# A nanobody against a bacterial thioredoxin

The binder covered a largely nonpolar surface of thioredoxin from a Deltaproteobacteria bacterium: a short helix, the loop following it and the neighboring active-site segment.

Target: MAAESLLSASDADFDQKVLSENLPVLLDFWGPMCGPCKALEPVLEKLSAEFKGKVKIVKVNVDESPMTAARYMVRALPTLLLVKEGKVVEQFTGRPTPPALEQFLNKHA

Starting nanobody: QVQLQQSGGGLVQAGGSLRLSCAASGRSSGVLVTGWFRQAPGKEREFVGGINYRSGTTTYADSVRGRFTISRDDAKATVYLQMNSLKPEDTAVYYCATLKKLYLGGVVELKFIWGQGTQVTVSS

Structure prediction before any mutation:
């Protein structure tokens, strides 16, 4: 359902899906039993459609892919990281407002 | 709570090998990963590699892939970092760390527990 509009990456394919990507990638670190993570999902789906071709949005499940979470020293869920050319250029911890996130993506698109 | 005791390390010539150990004590509930990080003088701490607690699958940073191997001995609650073909660029303080998931009052937190660090020096 909603998963068709958002890509996922795992520990096994992260480098291929994220680090080799030419577009900026917004990483959404999430996990089971995280209400704020679920509340963020429809916002990310809308932004994925709005920023198609400009920013990729990729979800990382920390239970399934904990090495990626460890690599980026993620400490809370949700955490959003913007990655450009393999480097983290911005981080949101918690749940940003939709307008703040949209404004931020416009800045980096 | 979980405590991590490191051993190994020291001075070795380029091309040599060392094995680091990371022994855990205390409760291990919520553990997702045990991994290795390193910090060279004047640089930020960087990920070296890790082992997924449940699956035993390992992942390595590109700079060490093929030269370093992570393994574990569940009976001793110990994770090892075997470092082969060492280069001067591998000189750093090496830390083991455990990443745990905590669920506290509707908040999901990921907590790092760090070992004390051990110096590895690779001479040319």
């Amino acid at each position: 359902m909603a998963a068709e509009s958002l890509l996922s990456a795992s520990d096994a394919d992260f480098d291929q899906k994220v680090l080799s990507e030419n577009l900026p990638v917004l990483l959404d670190f999430w996990g089971p039993m995280c209400g704020p993570c679920k509340a963020l999902e429809p916002v990310l789906e809308k932004l994925s459609a709005e920023f198609k071709g400009k920013v990729k949005i990729v979800k990382v499940n920390v239970d399934e892919s904990p090495m990626t979470a460890a690599r980026y020293m993620v400490r809370a869920l949700p955490t959003l990281l913007l990655v450009k050319e393999g480097k983290v250029v911005e981080q949101f911890t918690g749940r940003p407002t939709p307008p703040a996130l949209e404004q931020f993506l416009n800045k980096h698109a | 709570q979980v405590q991590l005791q490191q051993s190994g390390g020291g001075l070795v010539q380029a091309g040599g090998s060392l094995r680091l150990s990371c022994a855990a004590s205390g409760r291990s509930s919520g553990v997702l990963v045990t991994g290795w990080f390193r910090q060279a003088p004047g640089k930020e701490r960087e990920f070296v590699g890790g082992i997924n607690y449940r699956s035993g699958t390992t992942t390595y940073a590109d700079s060490v892939r093929g030269r370093f191997t992570i393994s574990r001995d569940d009976a001793k609650a110990t994770v090892y970092l075997q470092m082969n073909s060492l280069k001067p660029e591998d000189t750093a303080v090496y830390y083991c760390a455990t990443l745990k998931k905590l669920y506290l009052g509707g908040v999901v937190e990921l907590k790092f527990i760090w070992g004390q660090g051990t110096q590895v020096t690779v001479s040319s």

The binder's CDR1, CDR2 and framework lay along the target's Pro66–Met73 stretch, while CDR3 reached across to Arg75, Leu77 and Met33. Numbering is sequential along each chain, not an antibody scheme. All structures and binding changes were computed, not measured. Each trial made replacements in the current lead, initially the starting nanobody, and was compared with it.

## The helix and the CDR3 periphery

Trial 1 made Thr57→Ser + Thr59→Ser + Leu99→Phe + Phe112→Asp. Both CDR2 threonines met target Met67, Thr57 only faintly. In CDR3, Leu99 rested on target Ala69 and Ala70, and Phe112 on Ala70 and Met73. The verdict was a predicted loss. The serines kept their contacts, Phe99 shifted toward Met73, and Asp112 formed a salt bridge with target Arg75. That ion pair may have been poor compensation for the ring's nonpolar contacts, although no replacement was isolated.

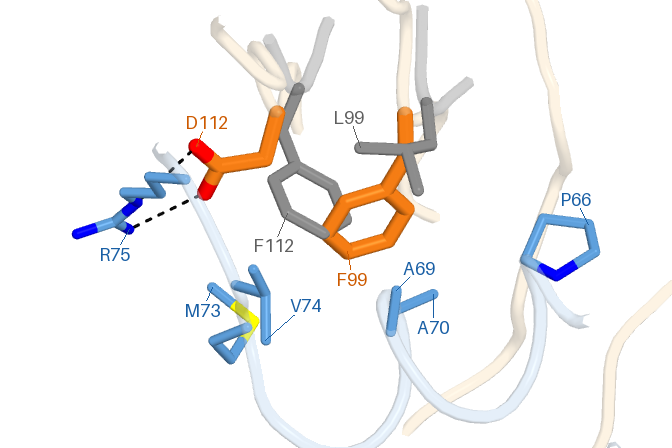
Leu99→Phe and Phe112→Asp near target Ala70, Met73 and Arg75, with old side chains gray, new ones orange and target residues blue. In every panel, a dashed line is a polar contact in that particular model; a bond that most other predictions lack is treated as absent in the text.

Trial 2 introduced Lys101→Arg + Glu109→Lys in CDR3. Lys101 lay against target Asp63 in a salt bridge, and Glu109 grazed Arg75 and Ala76. The variant was predicted to be on par with the current lead. Arg101 preserved the salt bridge and Lys109 remained peripheral, which may explain why a charge reversal was tolerated.

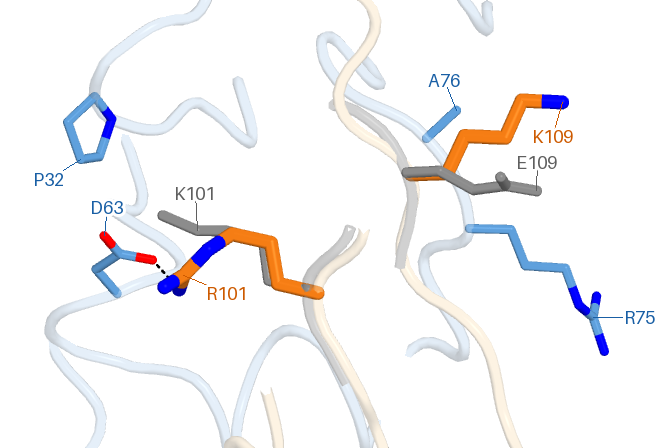
Lys101→Arg and Glu109→Lys with target Asp63, Arg75 and Ala76.

Trial 3 tested Glu109→Thr alone, at the same marginal contact. According to the prediction, the binder held the target no better or worse. Thr109 only brushed Arg75, suggesting that the acid had contributed little.

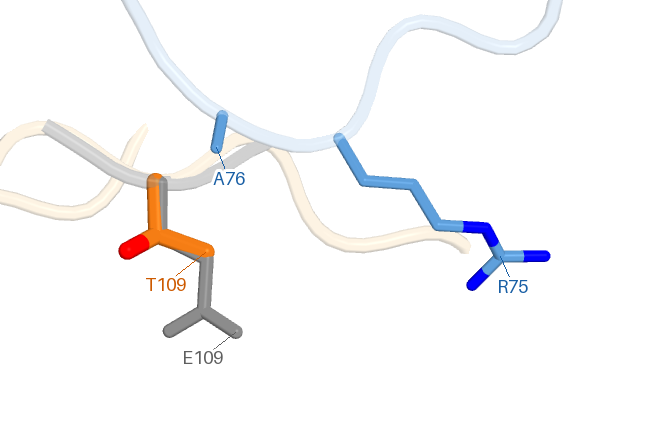
Glu109→Thr beside target Arg75 and Ala76.

Trial 4 made Leu102→Ile at a CDR3 position lacking consistent target contact. The computed result was neutral. Ile102 also stayed clear of the target, so its different branching probably had nothing to act on.

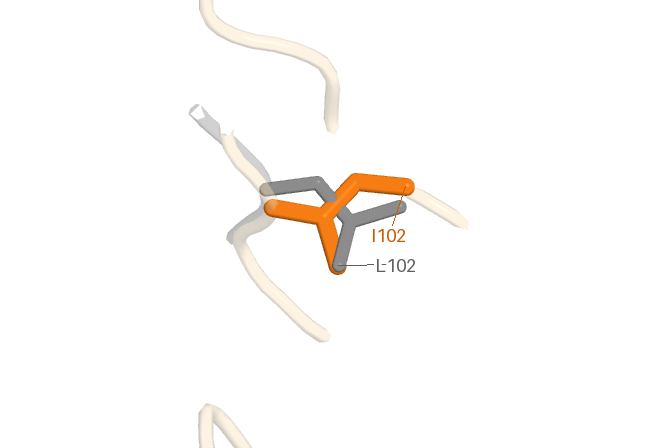
Leu102→Ile, with no target residue near enough to be drawn.

## The alanine patch

Trial 5 combined Ile51→Lys + Leu99→Lys. Ile51 in CDR2 skimmed target Met67, while Leu99 covered Ala69 and Ala70. The result was a much poorer predicted binder. Lys51 remained marginal, and Lys99 traded the alanine contacts for a hydrogen bond to the target's Pro66 backbone. New hydrogen bonds from binder Asn52 to target Asp11 and Glu64 did not rescue it. A charge on the nonpolar patch was plausibly costly, but Lys51 could also have disturbed the nanobody's core.

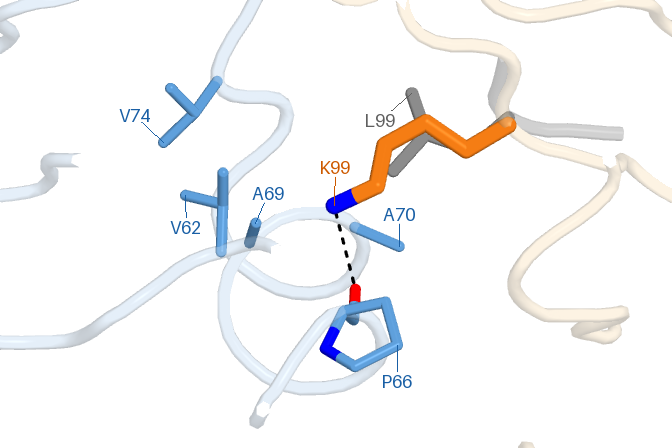
Leu99→Lys near target Pro66, Ala69 and Ala70.

Trial 6 tested Leu99→Phe alone over the same two alanines. The model indicated an essentially unchanged hold. Phe99 retained both contacts, while binder Val33 gained target Ala70 and binder Leu110 gained target Leu77. Either large hydrophobic residue seemed adequate, which pointed to the other replacements in trial 1.

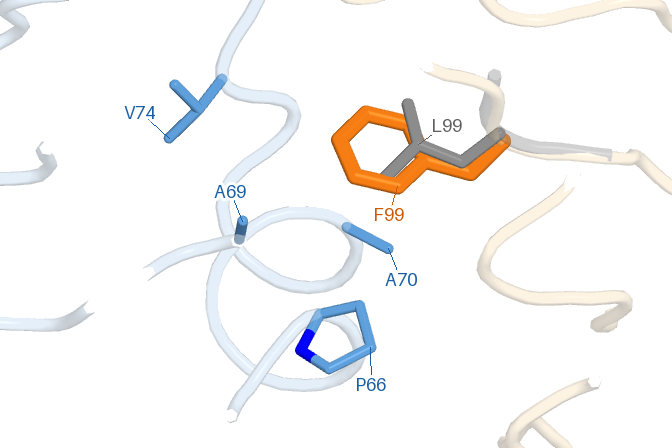
Leu99→Phe over target Ala69 and Ala70.

## The active-site segment and the Arg75–Leu77 loop

Trial 7 made Tyr103→Val in CDR3, where the tyrosine leaned on target Met33. The verdict was a predicted gain, and the variant became the current lead. Val103 touched the same methionine. A compact side chain may have fitted more easily, but the contacts did not reveal why.

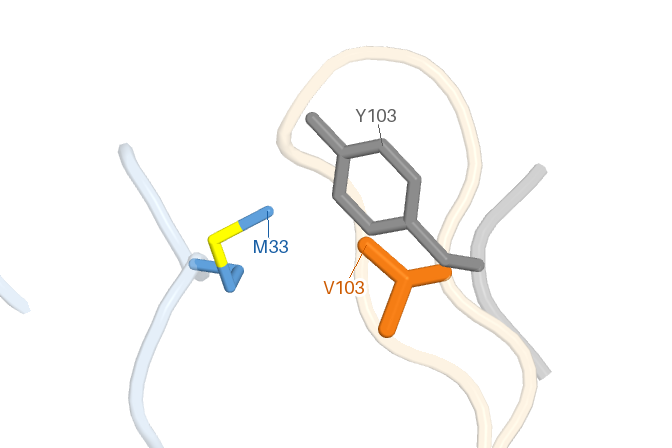
Tyr103→Val against target Met33.

Trial 8 introduced Gly106→Phe + Leu110→Met in CDR3. Gly106 hovered beside target Met33–Pro36. Leu110 nestled against Val62, Val74 and Arg75, and formed a main-chain hydrogen bond with Arg75. This binder was predicted to be poorer than the current lead. Met110 kept those interactions and added Leu77, while Phe106 gained nothing firm. The contacts left the loss unexplained, though losing glycine's backbone freedom or leucine's branched shape could have mattered.

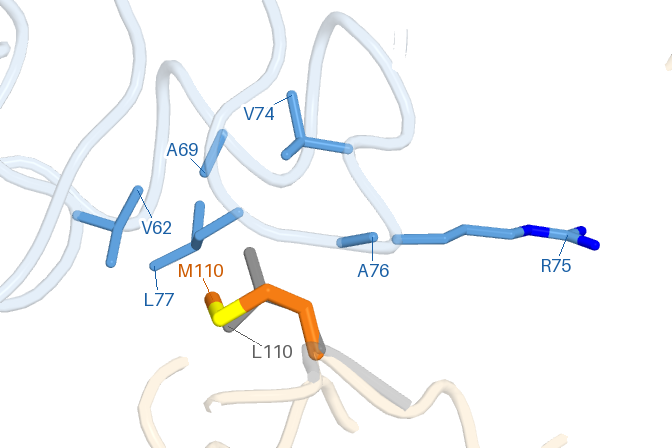
Leu110→Met among target Val62, Val74, Arg75 and Leu77.

Trial 9 made Ser29→Asp + Thr57→Ala + Val107→Asp + Glu109→Thr. Ser29 in CDR1 and Val107 in CDR3 had no lasting target contact, while Thr57 grazed target Met67 and Glu109 grazed Arg75 and Ala76. The prediction showed no appreciable change in hold. Neither aspartate found a partner and the other two residues stayed peripheral, the probable reason for the tolerance.

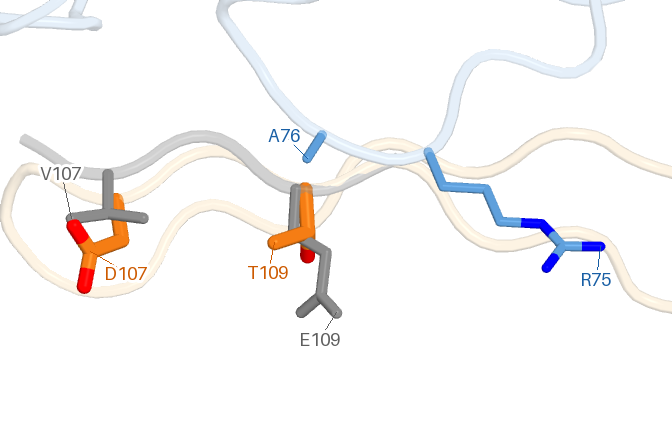
Glu109→Thr and Val107→Asp, with target Arg75 and Ala76.

Trial 10 combined Thr58→Tyr + Gly106→Ala + Val108→Ala + Phe112→Asp. Thr58 and Gly106 lightly touched target Met67 and Met33–Pro36, respectively. Val108 sat against target Cys34 and Leu77, pairing its backbone with Leu77, and Phe112 covered Ala70 and Met73. The verdict was a large predicted loss. Tyr58 left the target, Ala106 brushed only Met33, and Ala108 lost its packing and backbone bond. Asp112 again paired with Arg75. Stripping two hydrophobic anchors probably outweighed that salt bridge and the new hydrogen bonds from CDR2.

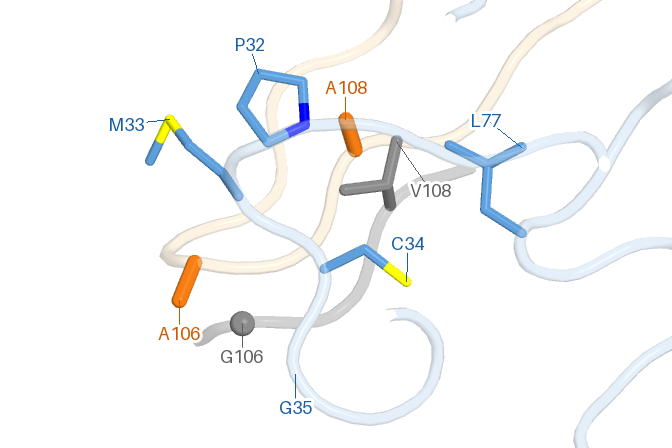
Val108→Ala and Gly106→Ala near target Met33, Cys34 and Leu77.

Trial 11 made Val107→Tyr + Glu109→Thr. Val107 had no regular partner, and Glu109 skirted target Arg75 and Ala76. The variant was predicted to bind better and became the current lead. Tyr107 now lay against target Pro36, while Thr109 stayed marginal. Because Glu109→Thr alone had been neutral in the starting design, the likely source was the favorable meeting of aromatic and proline rings.

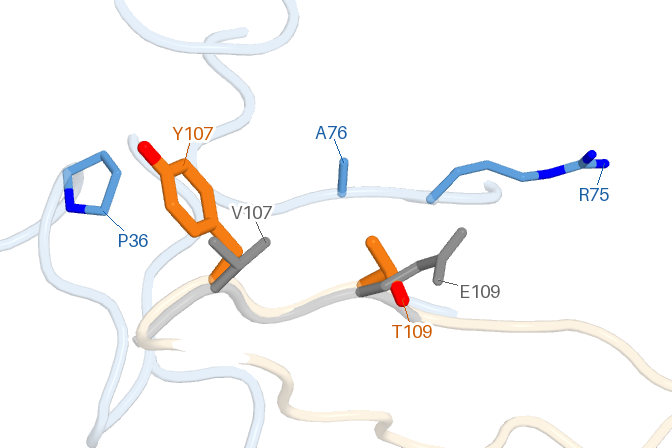
Val107→Tyr and Glu109→Thr with target Pro36, Arg75 and Ala76.

## Across the helix and adjoining loop

Trial 12 introduced Leu32→Val + Phe112→Tyr. Leu32 in CDR1 touched target Pro66, and Phe112 now contacted Ala70, Met73 and Arg75. The modelled hold was about the same. Val32 retained Pro66, while Tyr112 kept Ala70 and Met73 and hydrogen-bonded to the backbone of target Ala69 and Val74. Those bonds may merely have repaid the cost of removing water from the hydroxyl.

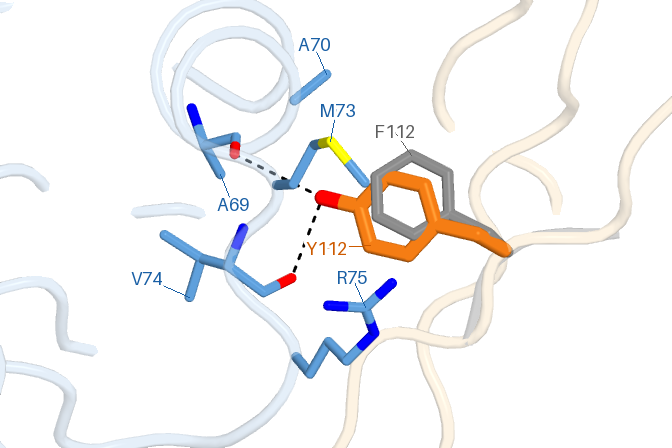
Phe112→Tyr among target Ala69, Ala70, Met73 and Val74.

Trial 13 made Leu99→Thr + Thr109→Ile. Leu99 covered target Ala69 and Ala70, and Thr109 lay loosely by Arg75 and Ala76. The computed verdict was a loss. Thr99 scarcely reached Ala70, and Ile109 remained peripheral. Since position 109 had tolerated varied residues, the shorter, more polar Thr99 was the likelier cause.

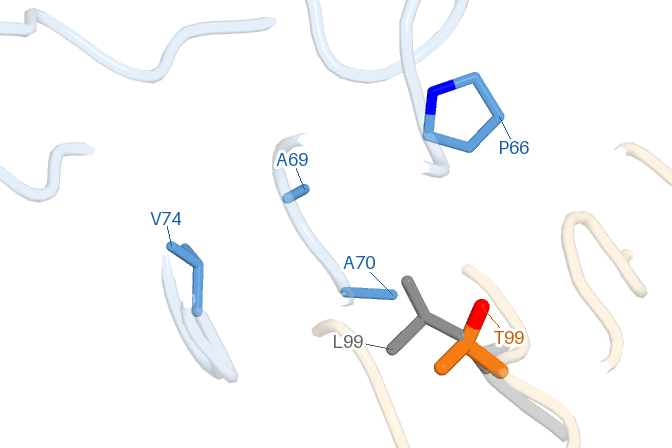
Leu99→Thr near target Ala69 and Ala70.

Trial 14 combined Ile51→Phe + Asn52→Trp + Val108→Tyr + Leu110→Glu. Both CDR2 residues grazed target Met67, and Asn52 also Pro66. Val108 and Leu110 provided packing and backbone bonds at target Leu77 and Arg75, respectively. The predicted binder was far poorer than the current lead. No reliable bound arrangement emerged, so new contacts could not be assigned. Crowding by three aromatic residues and a charge in Leu110's nonpolar site were both plausible causes.

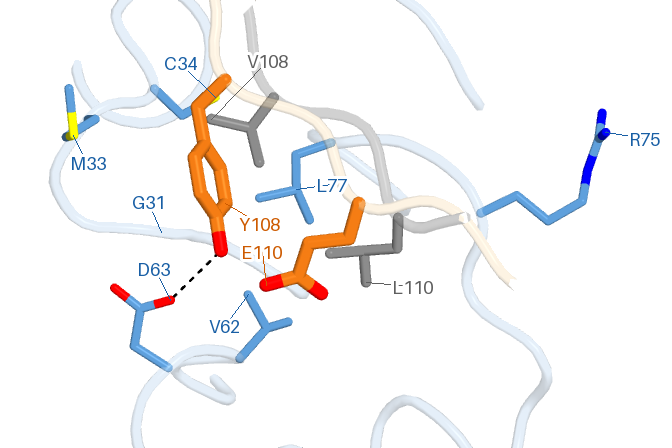
Val108→Tyr and Leu110→Glu, with target Cys34, Val62, Arg75 and Leu77.

Trial 15 made Ser29→Asp + Thr34→Asp + Thr58→Ile + Leu102→Ile. Of these binder residues, only Thr58 touched the target, faintly, at Met67. According to the prediction, the hold improved, and the variant became the current lead. None of the new residues made a persistent contact, although binder Asn52 settled against target Pro66. An indirect effect on loop shape was possible, but the contacts did not explain the gain or single out a replacement.

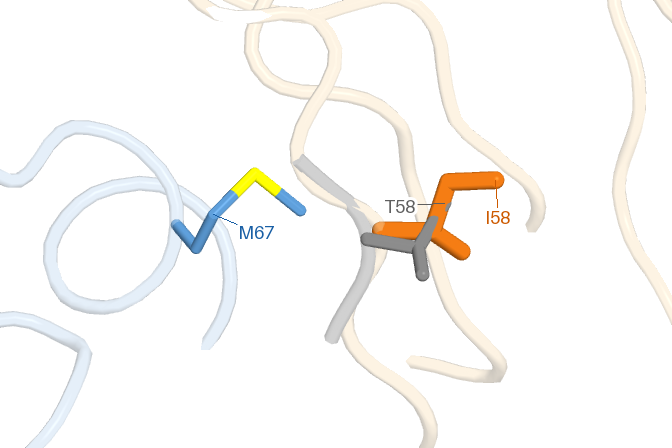
Thr58→Ile near target Met67.

Trial 16 introduced Leu32→Phe + Phe112→Trp. Leu32 rested on target Pro66, and Phe112 on Ala70, Met73 and Arg75. The verdict was a large predicted loss. Phe32 added target Asp63, and Trp112 kept Ala70 and Met73 while bonding to the Val74 backbone. However, binder Phe37 and Leu99 lost their packing against Ala70, and Lys101 against Asp63. One or both larger rings may have displaced these neighbors.

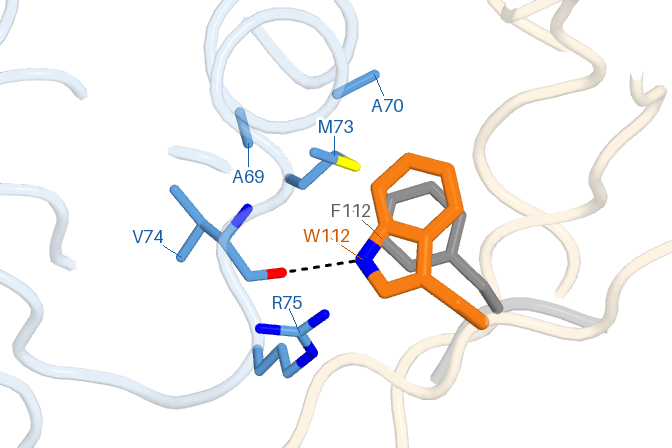
Phe112→Trp among target Ala70, Met73, Val74 and Arg75.

## The complete interface

The best design came from trial 15 and carried Ser29→Asp + Thr34→Asp + Thr58→Ile + Leu102→Ile + Tyr103→Val + Val107→Tyr + Glu109→Thr. It was predicted to bind far better than the starting nanobody, with a confidently modelled interface.

Final nanobody: QVQLQQSGGGLVQAGGSLRLSCAASGRSDGVLVDGWFRQAPGKEREFVGGINYRSGTITYADSVRGRFTISRDDAKATVYLQMNSLKPEDTAVYYCATLKKIVLGGYVTLKFIWGQGTQVTVSS

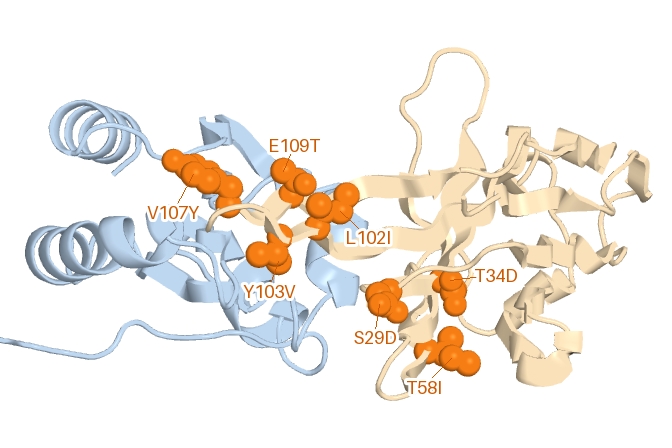
The final complex, with the target pale blue, the binder pale orange and side chains differing from the start as orange spheres.

The predictions favored close nonpolar cover of the target's Pro66–Met73 stretch, supplied by binder Leu32, Val33, Phe37, Phe47 and Trp114, with Leu or Phe at 99 and Phe or Tyr at 112. They favored retaining binder Val108 and Leu110, which combined hydrophobic packing with backbone bonds to target Leu77 and Arg75, and a basic residue at 101 opposite target Asp63. Beside the active site, the preferred binder had Val103 on target Met33, Gly106 bonded to the Gly35 backbone and Tyr107 on Pro36. Position 109 was permissive.

Although the evidence came from combined replacements, the predictions argued against charges at binder positions 99, 110 and 112, shortening 99 or 108, replacing Gly106, and enlarging 32 and 112 together. Extra salt bridges or hydrogen bonds did not appear to compensate for lost nonpolar packing.